# Substitutions in a minibinder for a Mesorhizobium DUF1653 protein

The starting design is an 81-residue minibinder that lays its first and third helices against a DUF1653 domain-containing protein from an unclassified Mesorhizobium. All structures and binding outcomes here are computer predictions, not measurements.

Target sequence: MINRHLFHPDGRPVKVGDEVTSFRGEKYIVTGWEKTGRNRVYVRYPDETMSTEYFVSVFDLSWDSPPHA

Starting design: QSKNEIDQKDLKELKKDLIRLYIAVKKEVKDKEIKRNLLRAIKKLRFLAKIARSRSEFQSIQFYESEVLRHYKKAVAAENQ

Structure prediction before any mutation:
Amino acid sequence: MINRHLFHPDGRPVKVGDEVTSFRGEKYIVTGWEKTGRNRVYVRYPDETMSTEYFVSVFDLSWDSPPHA
Amino acid sequence: QSKNEIDQKDLKELKKDLIRLYIAVKKEVKDKEIKRNLLRAIKKLRFLAKIARSRSEFQSIQFYESEVLRHYKKAVAAENQ
Repeated sequence: MINRHLFHPDGRPVKVGDEVTSFRGEKYIVTGWEKTGRNRVYVRYPDETMSTEYFVSVFDLSWDSPPHA
Repeated sequence: QSKNEIDQKDLKELKKDLIRLYIAVKKEVKDKEIKRNLLRAIKKLRFLAKIARSRSEFQSIQFYESEVLRHYKKAVAAENQ
């Protein structure tokens, strides 16, 4: 797999602009994700433009959910 | 999460990212007070990552690493105009 994708717990693919909720209950907006070796998703607070990065497990996301075949 | 164990690949990545962030803060942050506070926070996170034993402790470290990174980005952006 050359490029990785993130998936929500229900199996939907993560997209830029999606709302995700942290284990603390805080809401963030997805701005991207690391596509190679790092285990990170990029997010911003809804009221900010600057992104930060979290490990994907902060939002209960996963990489290797099979895409629909 | 079926277990209360720390993912060792994530732990290794976190430790590397903290080292990189420490170096970036030393190099890029000009305000001495902000720099000192960020470096102190990173040192504490590196220590906590070394002794963390549960997934819950690790998740807290992940959260605070991301917050330090956000503050670093804000500081650099403010300085670069």

On binder helix 1, Asp10, Glu13 and Leu14 surround target Phe55, while Glu13 and Asp17 form salt bridges in the target's Arg38/Arg40 patch. Helix 3 runs from target Phe23, along the strand bearing Thr52 to Phe55, to target Glu48 and Met50. Each mutant is made from, and compared with, the best design so far.

## 1. p.Leu69Phe

Problem: What happens when Leu69, on binder helix 3, becomes aromatic?

Solution: Predicted affinity is far lower. Leucine rests against target Glu53, whereas the phenylalanine mutant cannot be placed reliably on the target. The rigid ring may be too bulky to lie beside this strand.

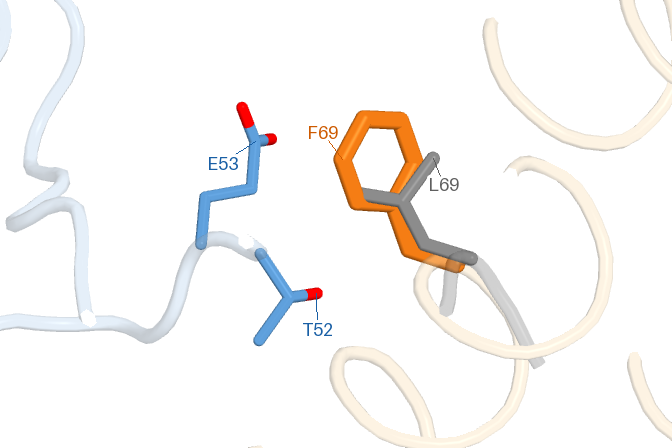
Close-up of p.Leu69Phe, with the old side chain in gray, the new one in orange, and target Thr52 and Glu53 in blue. Dashes in these pictures mark polar contacts in a single prediction; the text goes by what most predictions agree on, which may be fewer bonds.

## 2. p.Ser60Pro

Problem: How does proline fare in place of Ser60, early in binder helix 3?

Solution: The mutant is a better predicted binder and is carried forward. Both residues only graze target Phe23, but binder Phe63 now meets that ring, and binder Tyr64 gains a hydrogen bond to target Arg24. Proline's restricted backbone may help position these neighbours.

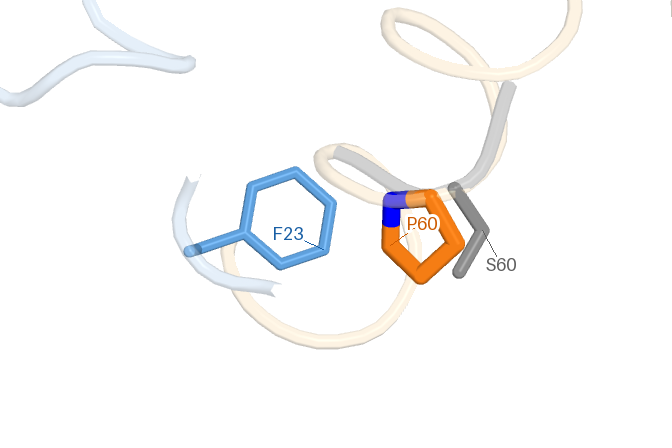
The p.Ser60Pro substitution beside target Phe23.

## 3. p.Phe63Asn

Problem: What follows when a small amide replaces the binder's Phe63 on helix 3?

Solution: A large predicted loss follows. The ring nestles against target Phe23, Arg24 and Tyr54, and with asparagine no dependable binding arrangement emerges. A short polar group probably cannot fill this largely aromatic patch.

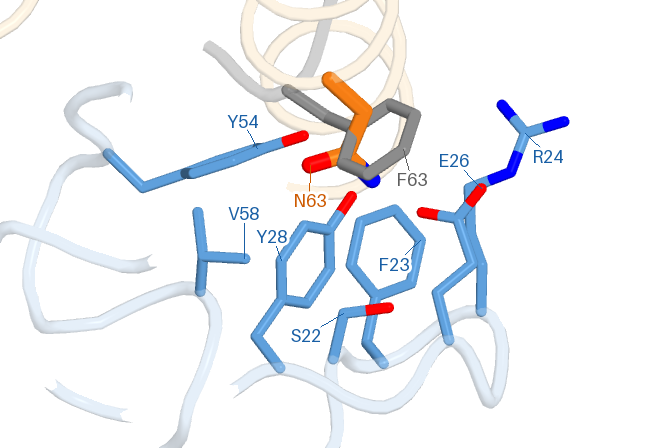
The p.Phe63Asn substitution among target residues including Phe23, Arg24, Tyr54 and Val58.

## 4. p.Ala77Leu

Problem: Does enlarging Ala77 to leucine, late in binder helix 3, change anything?

Solution: Predicted affinity is about the same, and alanine stays. Alanine only brushes target Met50, and leucine finds no lasting partner, suggesting that this position lies at the fringe of the interface.

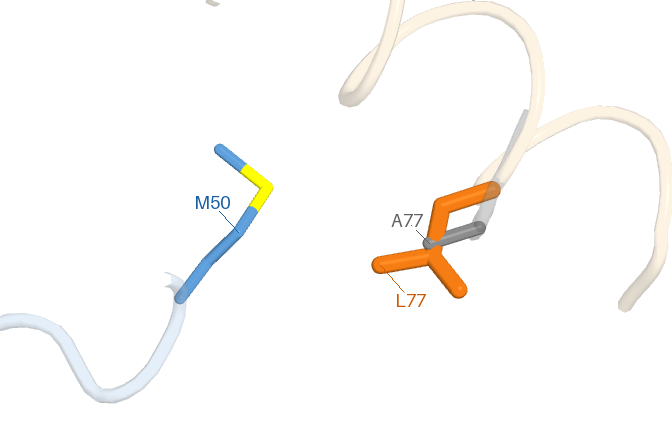
The p.Ala77Leu substitution near target Met50.

## 5. p.Asp17Asn

Problem: What is the effect of neutralizing Asp17 on binder helix 1?

Solution: It is predicted to boost binding greatly, and Asn17 is kept. Aspartate forms salt bridges with target Arg38 and Arg40 but also lies near the negative target Glu53. Asparagine only skims all three.

Nearby, binder Glu13 loses its packing with target Arg38 and its hydrogen bond to the target Asn39 backbone. Binder Glu13 and Glu65 now lie near target Glu53, and binder Glu67 gains packing with target Tyr45. Removing one acid from a crowded group may outweigh the lost salt bridges, though the contacts alone do not explain so large a gain.

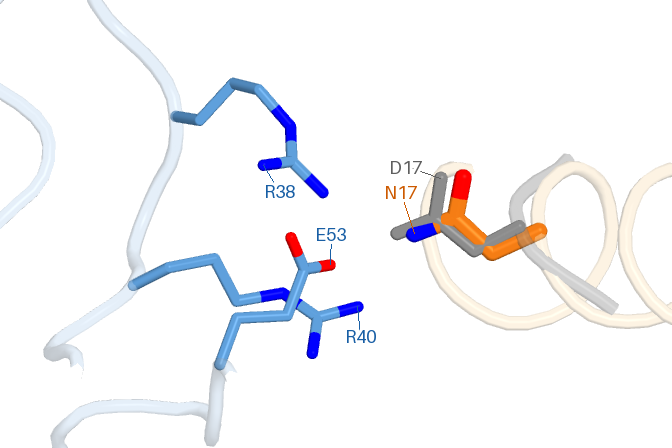
The p.Asp17Asn substitution with target Arg38, Arg40 and Glu53.

## 6. p.Ser66Glu

Problem: How does the binder respond to glutamate in place of Ser66, midway along helix 3?

Solution: It becomes a far poorer predicted binder. Serine hydrogen-bonds to the backbone of target Glu53 and sits against target Tyr54, while the mutant has no convincing placement. Glutamate probably lacks room here, and it cannot donate a hydrogen bond as a hydroxyl can.

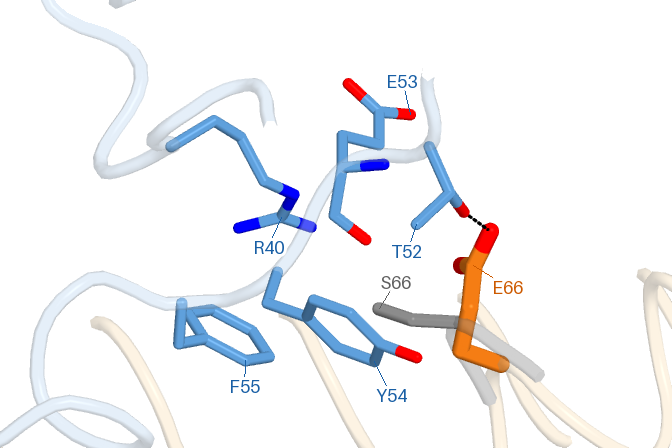
The p.Ser66Glu substitution with target Arg40 and Thr52 through Phe55.

## 7. p.Leu69Tyr

Problem: What does tyrosine, a ring with a polar tip, do at binder position 69?

Solution: It is predicted to diminish binding sharply. Leucine at this stage touches target Thr52 and Glu53, and tyrosine leaves the complex uncertain. As with phenylalanine, ring bulk is the likely cause.

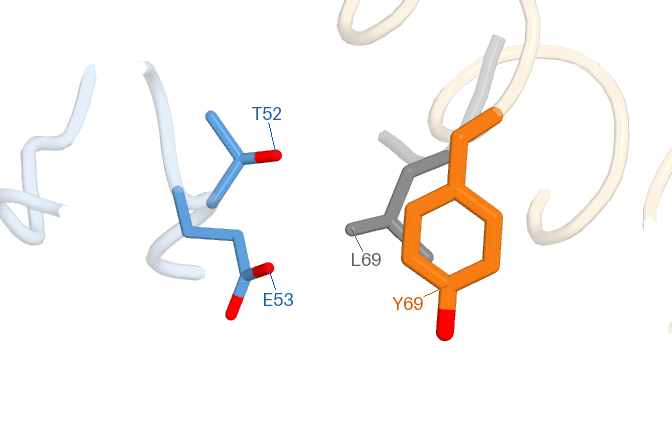
The p.Leu69Tyr substitution beside target Thr52 and Glu53.

## 8. p.Glu65Asp

Problem: What comes of shortening Glu65 on binder helix 3 while keeping its charge?

Solution: Predicted affinity is much lower. Glutamate forms a salt bridge with target Arg40, whereas aspartate makes only a glancing contact with target Phe55. One carbon shorter, the acid apparently cannot reach its partner.

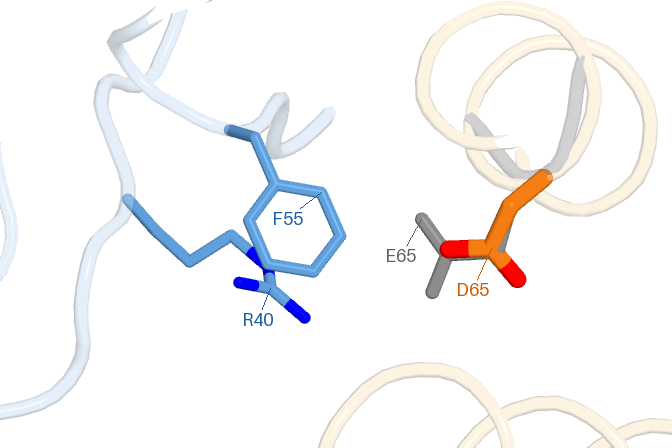
The p.Glu65Asp substitution with target Arg40 and Phe55.

## 9. p.Leu69Glu

Problem: How does an acid compare with the binder's Leu69?

Solution: Predicted binding is essentially unchanged, so leucine remains. Glutamate keeps the contact with target Thr52, although it brings a like charge near target Glu53. Set beside the two aromatic mutants, this suggests that shape matters more here than hydrophobicity.

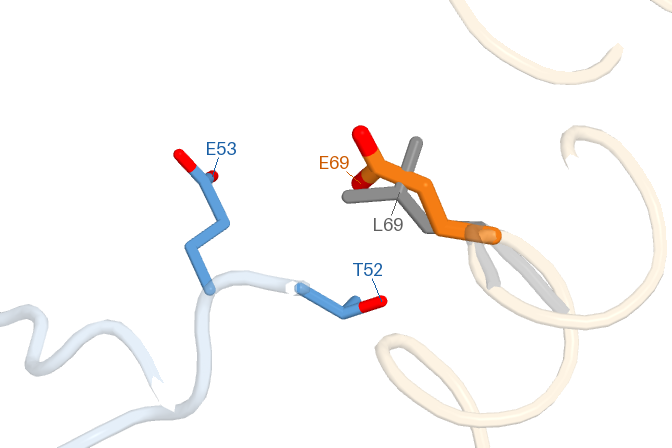
The p.Leu69Glu substitution next to target Thr52 and Glu53.

## 10. p.Leu14Val

Problem: What if Leu14 on binder helix 1 becomes the smaller valine?

Solution: The result is a large predicted loss. Both side chains touch target Phe55, so the contacts offer little explanation. Valine's shorter reach and weaker preference for helices may both contribute.

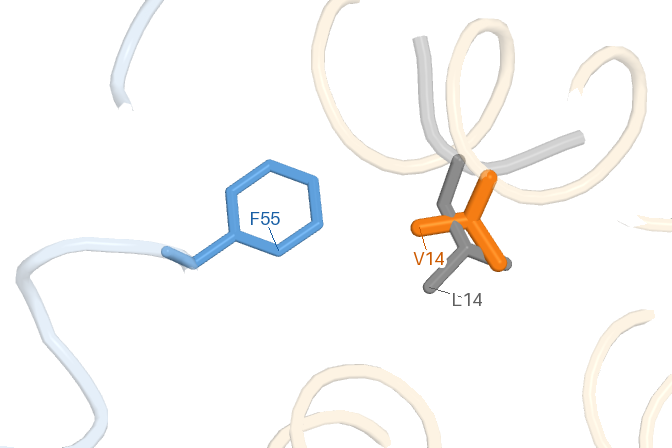
The p.Leu14Val substitution beside target Phe55.

## 11. p.Ser66Ala

Problem: What happens when the binder's Ser66 is trimmed to alanine?

Solution: This mutant is a much poorer predicted binder, with no trustworthy fit to the target. Alanine should be small enough to sit by target Tyr54, but it lacks the hydroxyl to bond with the target Glu53 backbone. Together with the glutamate result, this points to a need for that hydrogen bond.

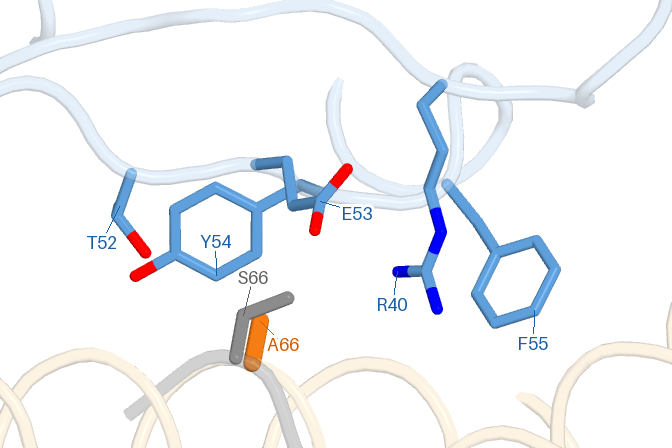
The p.Ser66Ala substitution with target Arg40 and Thr52 through Phe55.

## 12. p.Gln59Ile

Problem: How does a branched hydrophobic residue fare in place of Gln59 on binder helix 3?

Solution: Predicted affinity is higher, and Ile59 joins the best design so far. Glutamine touches target Phe23 and hydrogen-bonds to the backbone of target Ser57. Isoleucine keeps only the ring contact, but its nonpolar surface may suit that ring well enough to repay the lost bond.

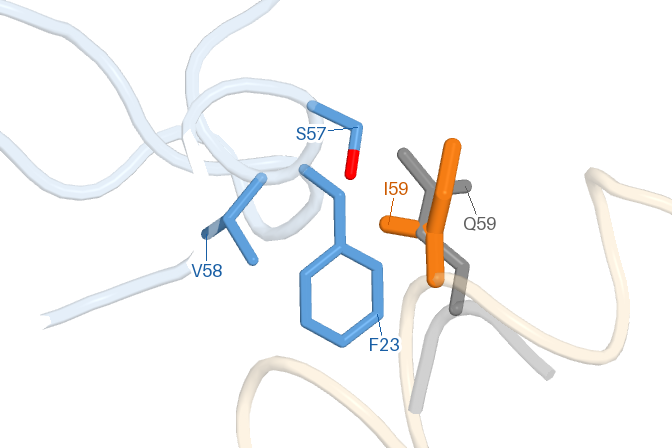
The p.Gln59Ile substitution with target Phe23, Ser57 and Val58.

## 13. p.Glu13Phe

Problem: What does exchanging Glu13 on binder helix 1 for an aromatic ring do?

Solution: It is predicted to diminish binding greatly. Glutamate now pairs with target Arg38 and Arg40 and leans on target Phe55, whereas the mutant's position is unresolved. The salt bridges seem valuable despite the nearby negative charge of target Glu53.

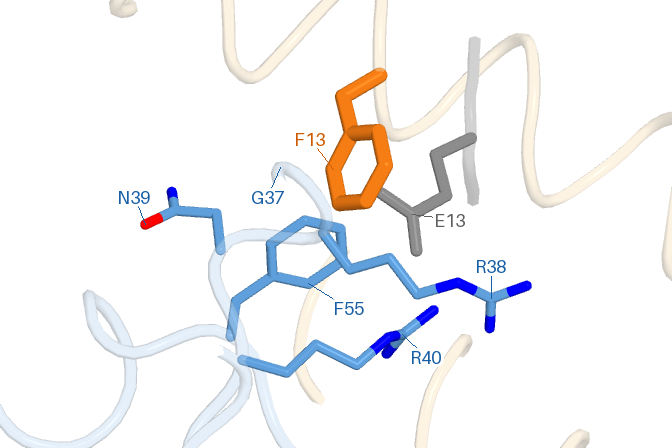
The p.Glu13Phe substitution with target Gly37 through Arg40 and Phe55.

## 14. p.Asp10Asn

Problem: What is the effect of turning Asp10 on binder helix 1 into its amide?

Solution: Predicted affinity is far lower. Both residues hydrogen-bond to target Asn39 and touch target Phe55, and only some packing with Asn39 disappears. That hardly accounts for the drop, though the negative charge may help near the target's arginines.

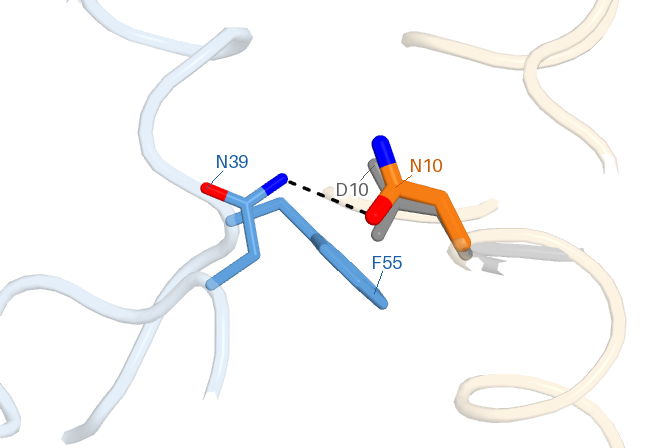
The p.Asp10Asn substitution beside target Asn39 and Phe55.

## 15. p.Arg70Trp

Problem: How does tryptophan compare with Arg70 on binder helix 3?

Solution: It brings a large predicted loss. Arginine lies along target Tyr45 and Thr52 and forms a salt bridge with target Glu48. Tryptophan touches these and target Met50 but cannot pair charges. Binder Glu67 and Leu69 also lose packing with target Tyr45 and Thr52, respectively, so the ring may unsettle its neighbours too.

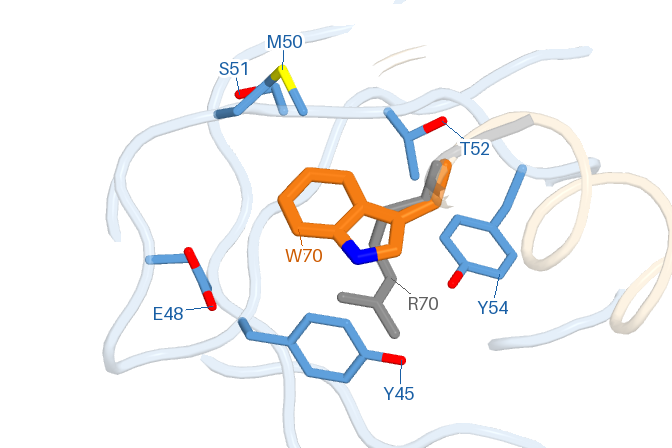
The p.Arg70Trp substitution among target residues including Tyr45, Glu48, Met50 and Thr52.

## 16. p.Glu65Lys

Problem: What follows from reversing the charge at binder position 65?

Solution: The mutant is a far poorer predicted binder and cannot be modelled on the target with any certainty. Lysine would put a positive charge where glutamate pairs with target Arg40. With the aspartate result, this implies that both charge and reach matter.

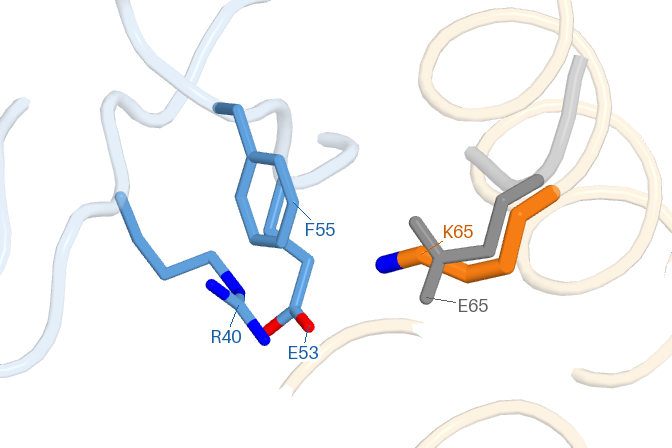
The p.Glu65Lys substitution with target Arg40, Glu53 and Phe55.

## 17. p.Pro60Ala

Problem: What if alanine replaces the binder's Pro60?

Solution: Predicted affinity is much lower. Proline by now rests against target Phe23, and with alanine no well-defined complex appears. Alanine may give up both that close fit and proline's backbone restraint.

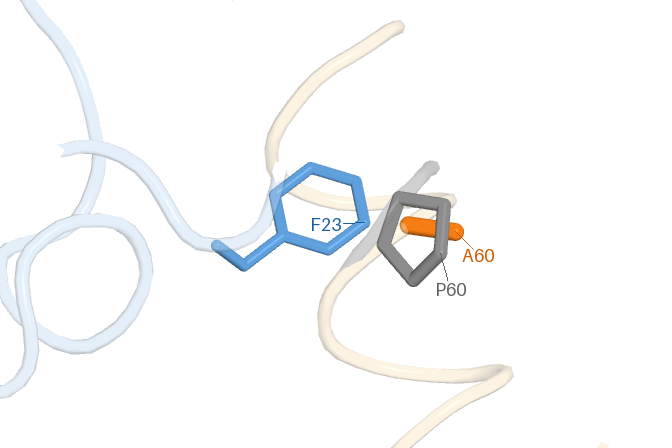
The p.Pro60Ala substitution beside target Phe23.

## 18. p.Pro60Leu

Problem: How does the larger, nonpolar leucine fare at binder position 60?

Solution: It gives a large predicted loss. Leucine could in principle cover target Phe23 as proline does, yet the mutant finds no reliable placement. Since proline outperforms serine, alanine and leucine, its ring geometry probably matters more than nonpolar surface alone.

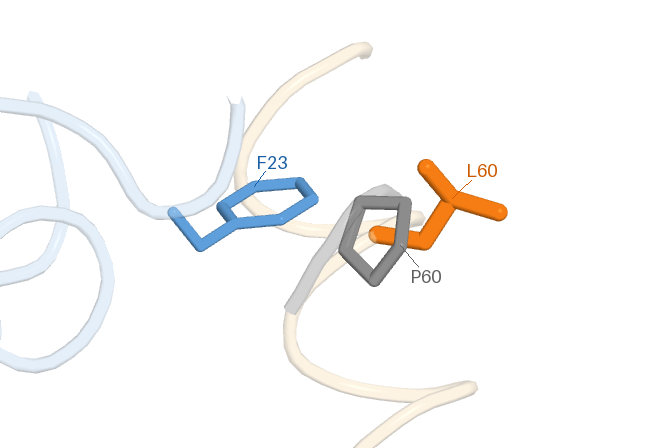
The p.Pro60Leu substitution next to target Phe23.

## The best design and what the target wants

The best design overall is mutant 12, which carries p.Asp17Asn/p.Gln59Ile/p.Ser60Pro and is a far better predicted binder than the start.

Final design: QSKNEIDQKDLKELKKNLIRLYIAVKKEVKDKEIKRNLLRAIKKLRFLAKIARSRSEFIPIQFYESEVLRHYKKAVAAENQ

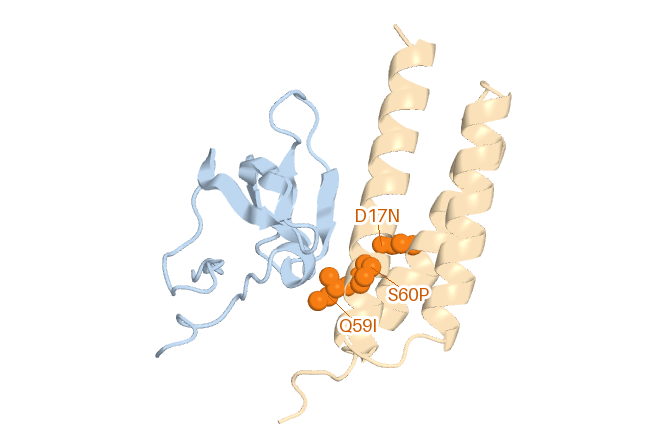
The whole final complex, with the target in pale blue, the binder in pale orange, and the side chains that differ from the start as orange spheres.

Around target Phe23, the predictions favor a nonpolar cluster on binder helix 3: isoleucine at 59, proline at 60 and an aromatic ring at 63 that also reaches target Tyr54. Further along, they favor a full-length glutamate at 65 for target Arg40, a small hydroxyl at 66 for the target Glu53 backbone, and arginine at 70 for target Glu48. Binder Gln62, Tyr64, Glu67, Lys73 and Lys74 add polar contacts, but their importance is untested.

On binder helix 1, the predictions favor acids at 10 and 13 and leucine at 14, all around target Phe55, with a neutral amide at 17 near target Glu53.

They argue against aromatic rings at binder positions 13, 69 and 70, shorter side chains at 14 and 65, a positive charge at 65, and the tested replacements for Asp10, Pro60, Phe63 and Ser66. Glutamate at 69 and leucine at 77 are tolerated but bring no predicted gain.